# A Three-Helix Minibinder on a PRC-Barrel Protein: Reading the Interface Residue by Residue

## The tryptophan face and the loop beside it

A tryptophan on a helix gives this target site its character: a broad, flat aromatic side chain that a binder can cover. The target is a PRC-barrel domain containing protein from Burkholderiaceae, and the binder is a 66-residue minibinder. All structures and binding outcomes in this document are computational predictions; none has been measured.

Target sequence: MTTLHTPDRPVDDGNGGKLVEHDSGDEPGPMVTTTDGLKGSKIVASDGEDVGSVFDIVLDLHHGRIAYAVASSGGTGEMLCAIPWNAMKYDIGDKSFHLDVTAAHVKGTPGFDDEHWPVMTQSRWGMSLHQYYNRTPYWVAG

Starting binder sequence: SLREWLREAFDRVRARTKDPSLRRQIDRIRESAEKALETLEEDSPLFYLHFENLLARLRSIERKDQ

The tryptophan is W125 of the target. Its helix also presents R124, S128, L129, Q131 and Y132, and neighboring loops add P110, F112 and H116. The binder meets this surface with its third helix. In the starting model, binder residues Y48, L49 and E52 lie against W125, P45 and L46 reach Y132, and N53 packs on P110. Further along, A56 and S60 approach H116.

## The P110 loop and the Y132 end

Trial 1 substitutes N53Q on the binder. The N53Q variant should bind the target more tightly than the template, which here is the starting design. N53 packs on P110 and its side chain hydrogen-bonds to the backbone of P110 and G111. Q53 packs on P110 and F112 and hydrogen-bonds instead to the backbone of H116. The longer side chain probably helps by reaching further along the loop while keeping its amide. N53Q is carried forward.

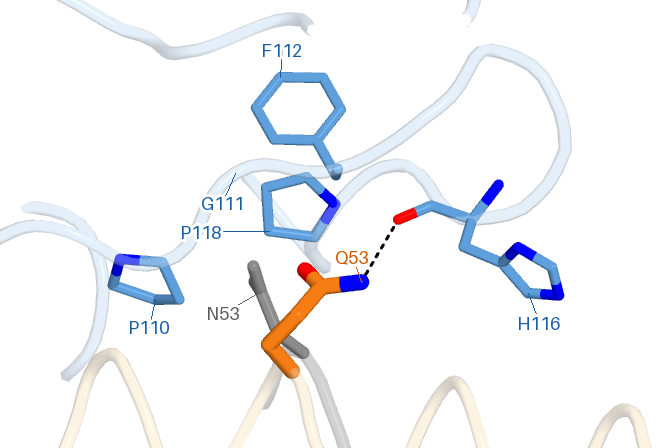
N53Q on the binder, with the old side chain in gray, the new one in orange and target residues P110, G111, F112, H116 and P118 in blue. The close-ups each come from a single predicted structure, whose polar contacts are dashed; some don't hold up in repeat predictions, and the text doesn't count them.

Trial 2 tests L46F. Variant L46F on the binder; predicted affinity decreased sharply relative to the template. L46 packs on target residues T109 and Y132. With F46 the model settles on no reliable placement, so there are no new contacts to read. A plausible reason is size: the bulkier phenylalanine may not fit where leucine does. The template keeps L46.

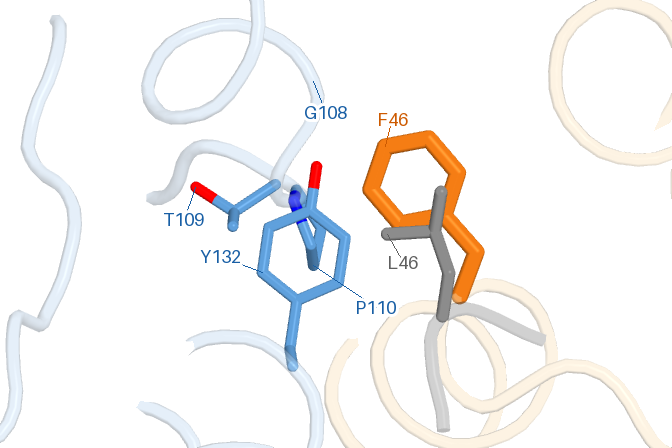
L46F on the binder, near target residues G108, T109, P110 and Y132.

## Around R124, W125 and S128

Trial 3 turns to Y48D. The Y48D variant is a predicted drop; it binds the target worse. Y48 packs on R124, W125 and S128. D48 forms a salt bridge with R124 and a hydrogen bond to S128, but no longer touches W125. The new charge pairing apparently does not repay the lost aromatic contact. Y48 stays.

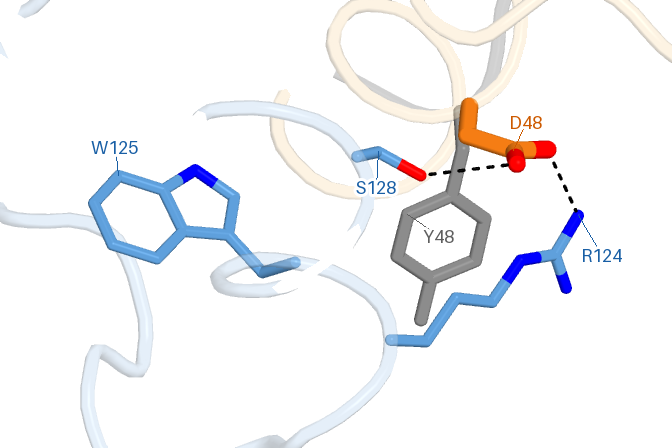
Y48D on the binder, with target residues R124, W125 and S128.

Trial 4 keeps an aromatic ring at this position with Y48F. In terms of binding the target, Y48F presumably makes the binder on par with the template. F48 still packs on R124, W125 and S128, and adds Q122. The tyrosine shows no hydrogen bond to the target in this template, so losing its hydroxyl likely costs little. The substitution is not carried forward.

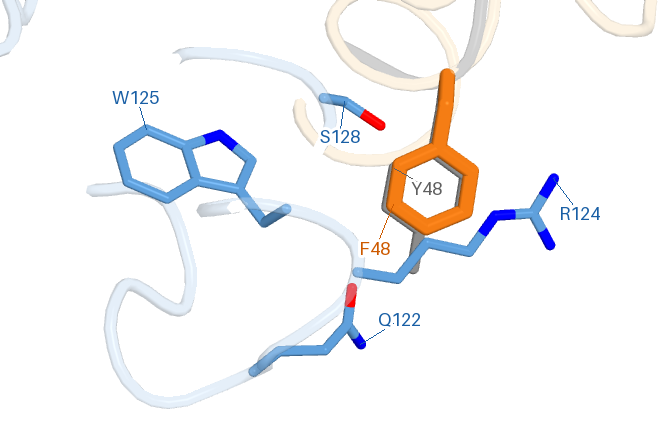
Y48F on the binder, with target residues Q122, R124, W125 and S128.

Trial 5 moves one residue along, to L49M. What is modeled in this case is a swap of one hydrophobic side chain for another, and it appears to impair binding to the target. L49 packs on P110, W125, S128, L129 and Y132; M49 keeps only P110, L129 and Y132. Nearby, Y48 loses S128 and Q53 loses P110. The longer, more flexible methionine seems to fill this spot less well. L49 remains.

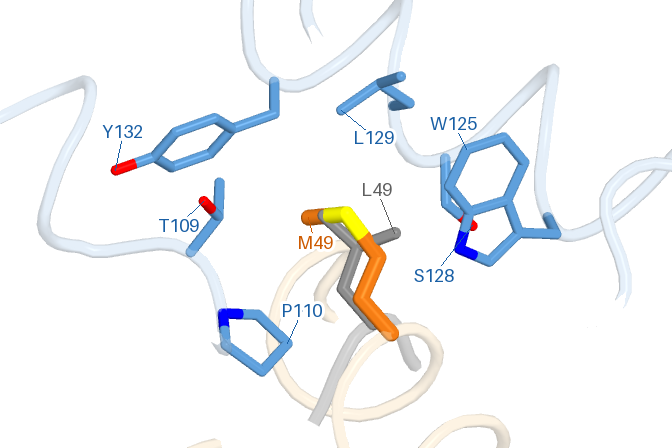
L49M on the binder, with target residues T109, P110, W125, S128, L129 and Y132.

## From W125 toward H116

Trial 6 combines E52K/A56Q. The double variant should bind the target about as well as the template. E52 packs on W125, whereas K52 hydrogen-bonds to Q122. A56 only grazes H116, while the Q56 side chain hydrogen-bonds to the backbone of W117. Q53 also gains a hydrogen bond to the backbone of G111. The new polar contacts may simply offset the lost packing on W125, though the pair cannot show what each substitution does alone. Neither is kept.

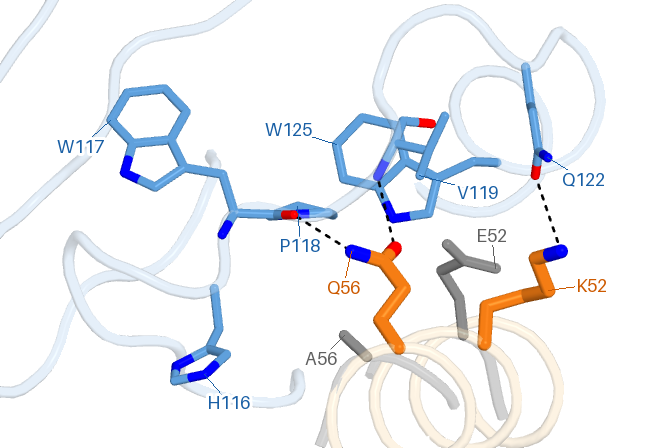
E52K and A56Q on the binder, with target residues H116, W117, P118, V119, Q122 and W125.

Trial 7 places an aromatic at position 52 with E52F. Variant E52F on the binder; predicted affinity increased relative to the template. E52 packs on W125 alone, but F52 packs on Q122, R124 and W125. At the same time, Y48 gives up W125 and S128, and Q53 gives up P110. An aromatic ring probably suits the tryptophan better than a charged carboxylate does. E52F joins N53Q in the template.

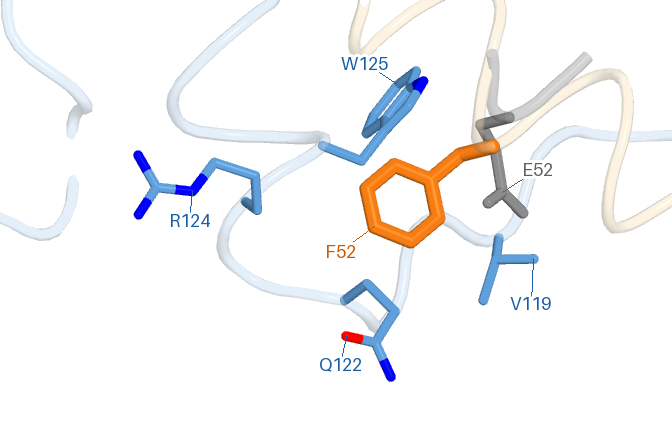
E52F on the binder, with target residues V119, Q122, R124 and W125.

Trial 8 returns to position 49 with L49N. The L49N variant is a predicted drop, and a large one; it binds the target far worse. L49 again packs on P110, W125, S128, L129 and Y132. The model finds no dependable placement for N49, so its contacts cannot be described. A polar amide is likely a poor substitute for leucine among so many packing contacts. The template is unchanged.

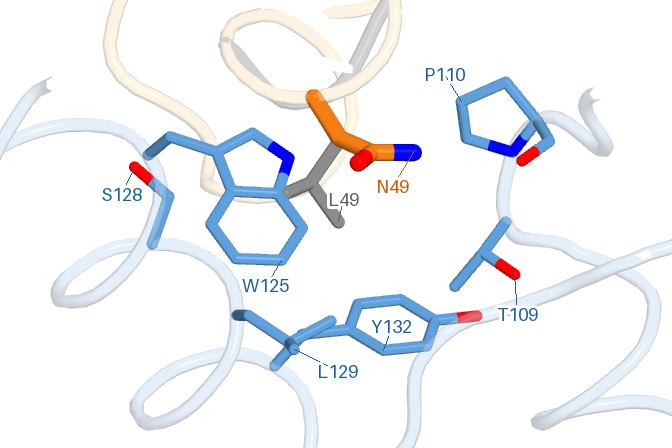
L49N, with the variant laid onto the earlier design's pose, near target residues T109, P110, W125, S128, L129 and Y132.

Trial 9 pairs Q25E/A56V. In terms of binding the target, the pair presumably makes the binder superior to the template. Position 25, on the second helix, has no steady target contact before or after. A56 lightly brushes W117, P118 and V119, while V56 packs on H116. Y48 also gains a hydrogen bond to R124, and Q53 regains its packing on P110. The larger hydrophobic side chain at 56 offers a plausible reason, but the two substitutions are never separated. Both are carried forward.

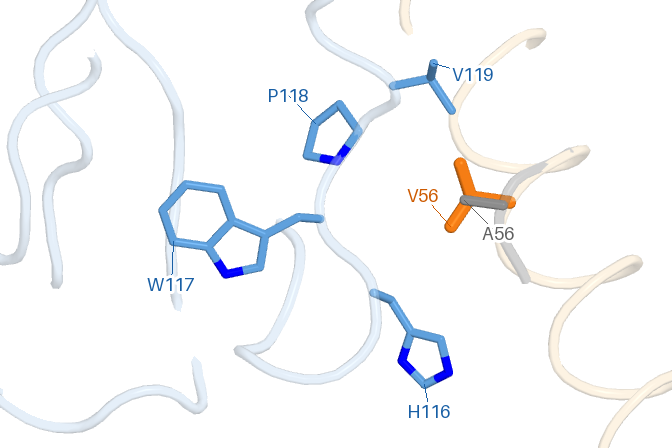
A56V on the binder, with target residues H116, W117, P118 and V119.

## R124 and H116 revisited

Trial 10 repeats Y48D, now with F52, E25 and V56 in the template. What is modeled in this case is the same substitution in new surroundings, and it appears to leave binding to the target unaffected. Y48 packs on and hydrogen-bonds to R124; D48 has a salt bridge with R124 and a hydrogen bond to S128. Unlike in trial 3, Y48 has no W125 contact to lose, which may be why the cost disappears. Y48 stays in the template.

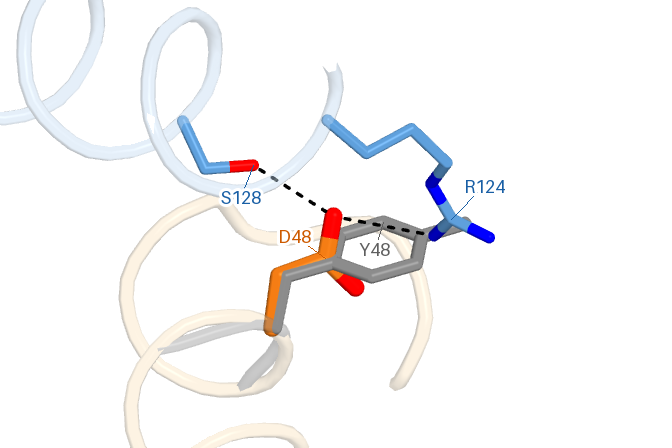
Y48D on the binder, with target residues R124 and S128.

Trial 11 tries Y48D/S60D. This variant should bind the target about as well as the template. D48 makes the same salt bridge with R124 and hydrogen bond to S128. S60 hydrogen-bonds to H116, and D60 keeps that bond while also packing on H116. Both positions retain polar partners, which fits the unchanged prediction. Neither substitution is kept.

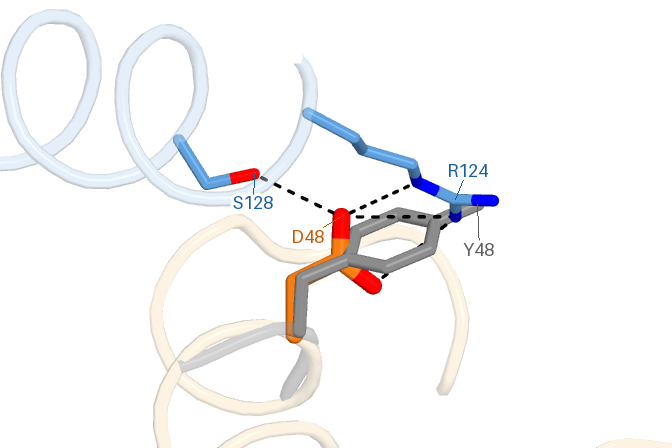
Y48D on the binder, as modeled together with S60D, with target residues R124 and S128.

Trial 12 combines Y48E/L49F. Variant Y48E/L49F on the binder; predicted affinity decreased sharply relative to the template. E48 gains a salt bridge with R124 and a hydrogen bond to S128. F49 loses W125, though it picks up T109 and keeps P110, S128, L129 and Y132. P45 also loses S128. The bulkier ring at 49 may be at fault, since an acid at 48 is tolerated in trial 10, but neither substitution is tested alone. The template keeps Y48 and L49.

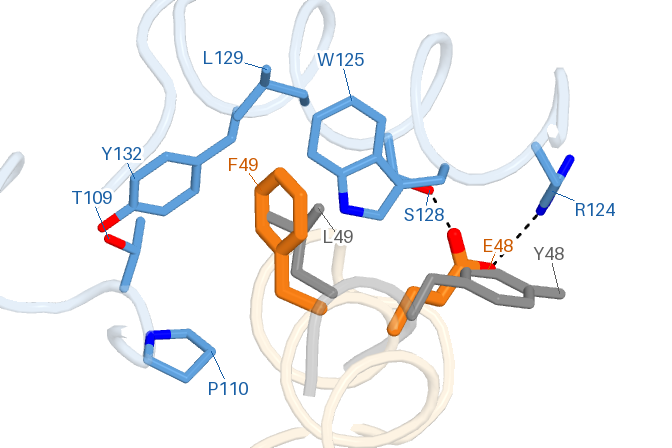
Y48E and L49F on the binder, with target residues T109, P110, R124, W125, S128, L129 and Y132.

Trial 13 isolates S60D. The S60D variant is predicted to bring no gain and no loss. D60 keeps the hydrogen bond to H116 and adds packing on it, while Y48 loses its hydrogen bond to R124. Serine and aspartate can both serve as polar partners for the histidine, so either seems acceptable. S60 stays.

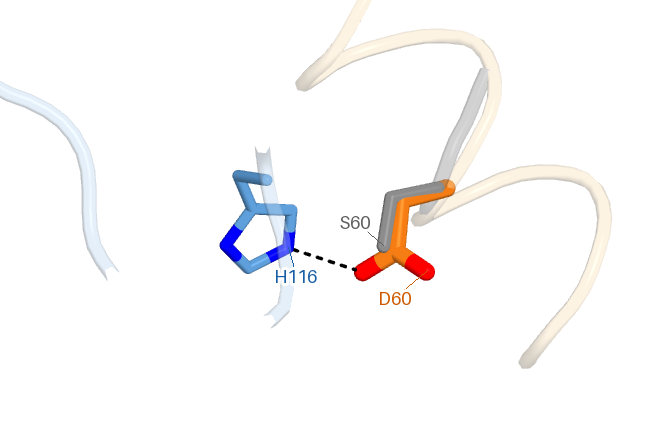
S60D on the binder, with target residue H116.

## The second helix and the edges of the third

Trial 14 examines R28A, on the second helix. In terms of binding the target, R28A presumably makes the binder on par with the template. Neither side chain holds a steady target contact. Y48 does lose its hydrogen bond to R124, and the contacts do not explain why that shift carries no visible cost. R28 is retained.

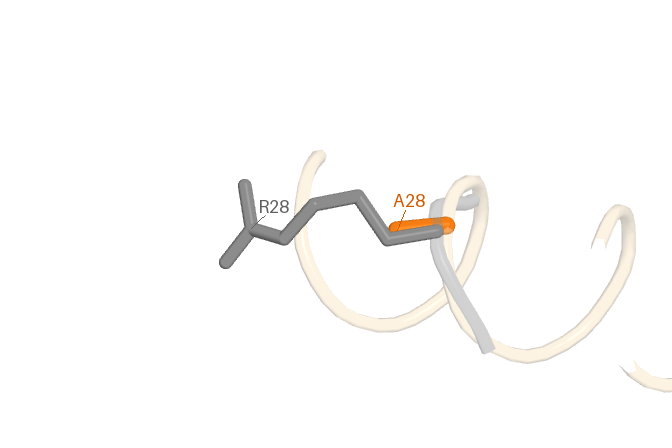
R28A on the binder, with no target residue close enough to be drawn.

Trial 15 makes two more second-helix substitutions, R23A/S32K. What is modeled in this case is one positive charge removed and another added, and the pair appears to leave binding to the target unaffected. None of the side chains involved, old or new, steadily touches the target, which fits the result. The template does not change.

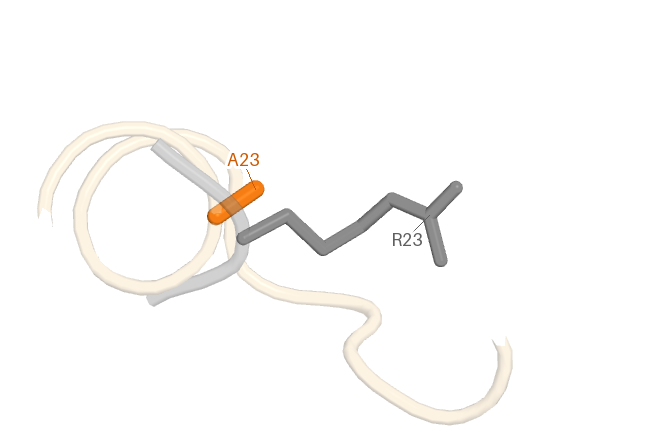
R23A on the binder, with no target residue close enough to be drawn.

Trial 16 joins Y48D/L55M. The double variant should bind the target about as well as the template. D48 hydrogen-bonds to S128 but this time shows no salt bridge with R124. Position 55 has no steady target contact with either side chain. The result suggests that the salt bridge is not essential here. Neither substitution is adopted.

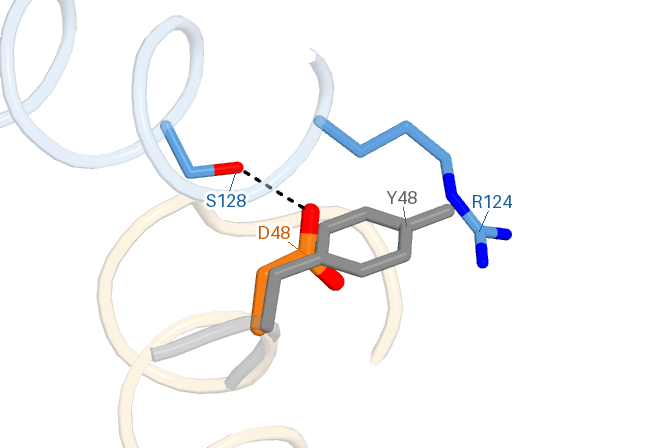
Y48D on the binder, with target residues R124 and S128.

Trial 17 tests Y48R/K64R. Variant Y48R/K64R on the binder; predicted affinity matched to the template. Y48 gives up its contacts with R124, and R48 only skims S128 and Q131. K64 lies loosely near E115 and H116, and R64 near H116 alone. Putting arginine close to the target's R124 might look unfavorable, yet no cost appears, perhaps because R48 makes so little contact. Y48 and K64 remain.

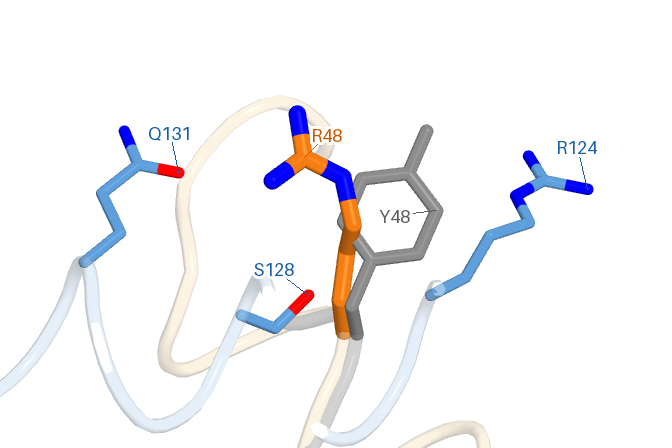
Y48R on the binder, with target residues R124, S128 and Q131.

Trial 18 substitutes L37M on the second helix. The L37M variant is predicted to bring no gain and no loss. Neither leucine nor methionine makes a steady target contact, and exchanging two hydrophobic side chains away from the interface plausibly changes little. L37 stays.

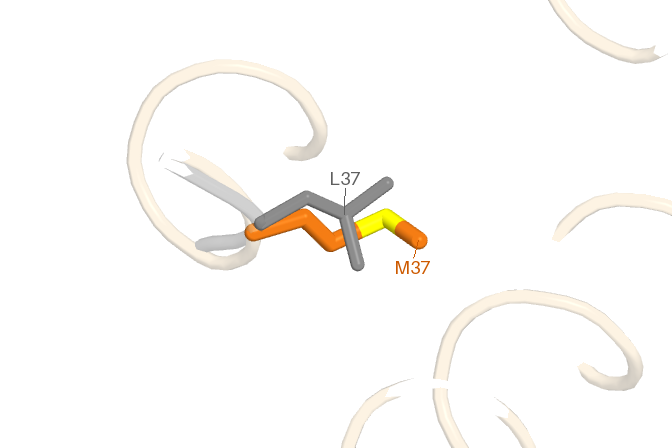
L37M, with the old binder laid onto the new pose and no target residue close enough to be drawn.

## The complete interface

The best design overall is the template set in trial 9. It carries N53Q, E52F, Q25E and A56V, and is predicted to bind far better than the starting design.

Final binder sequence: SLREWLREAFDRVRARTKDPSLRREIDRIRESAEKALETLEEDSPLFYLHFFQLLVRLRSIERKDQ

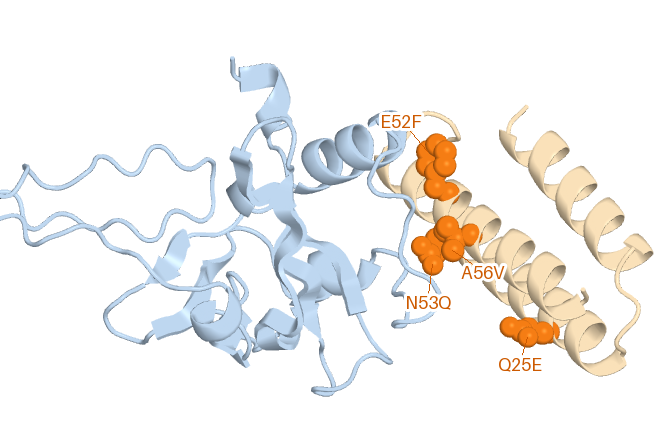
The whole final complex, with the target in pale blue, the binder in pale orange and the side chains that differ from the start as orange spheres.

## What this target wants from a binder

The predictions favor a third helix that lays hydrophobic side chains along W125 and Y132 and places selected polar groups toward the loop. Position 49 is the most demanding: leucine touches P110, W125, S128, L129 and Y132, methionine is worse, and asparagine far worse. Phenylalanine there also looks risky, though it is tested only alongside Y48E. Position 46 favors leucine over phenylalanine. P45 packs on S128, Q131 and Y132, but no substitution tests it.

At position 52, an aromatic facing W125 is favored over glutamate. At 53, glutamine is favored over asparagine, with its side chain reaching the backbone of H116. At 56, valine packs on H116, but its benefit remains tied to Q25E. At 60, serine and aspartate appear equally suitable, both hydrogen-bonding to H116.

Position 48 teaches that context matters. Phenylalanine matches tyrosine there while the ring covers W125, and aspartate is costly; once F52 covers W125, aspartate becomes neutral. Arginine, tested with K64R, also shows no cost in that later setting. The predictions therefore advise against giving up contact with W125 for a new charge pair, against bulk at 46, and against a polar side chain at 49. The substitutions tested at 23, 28, 32 and 37, away from the contact surface, offer no predicted gain.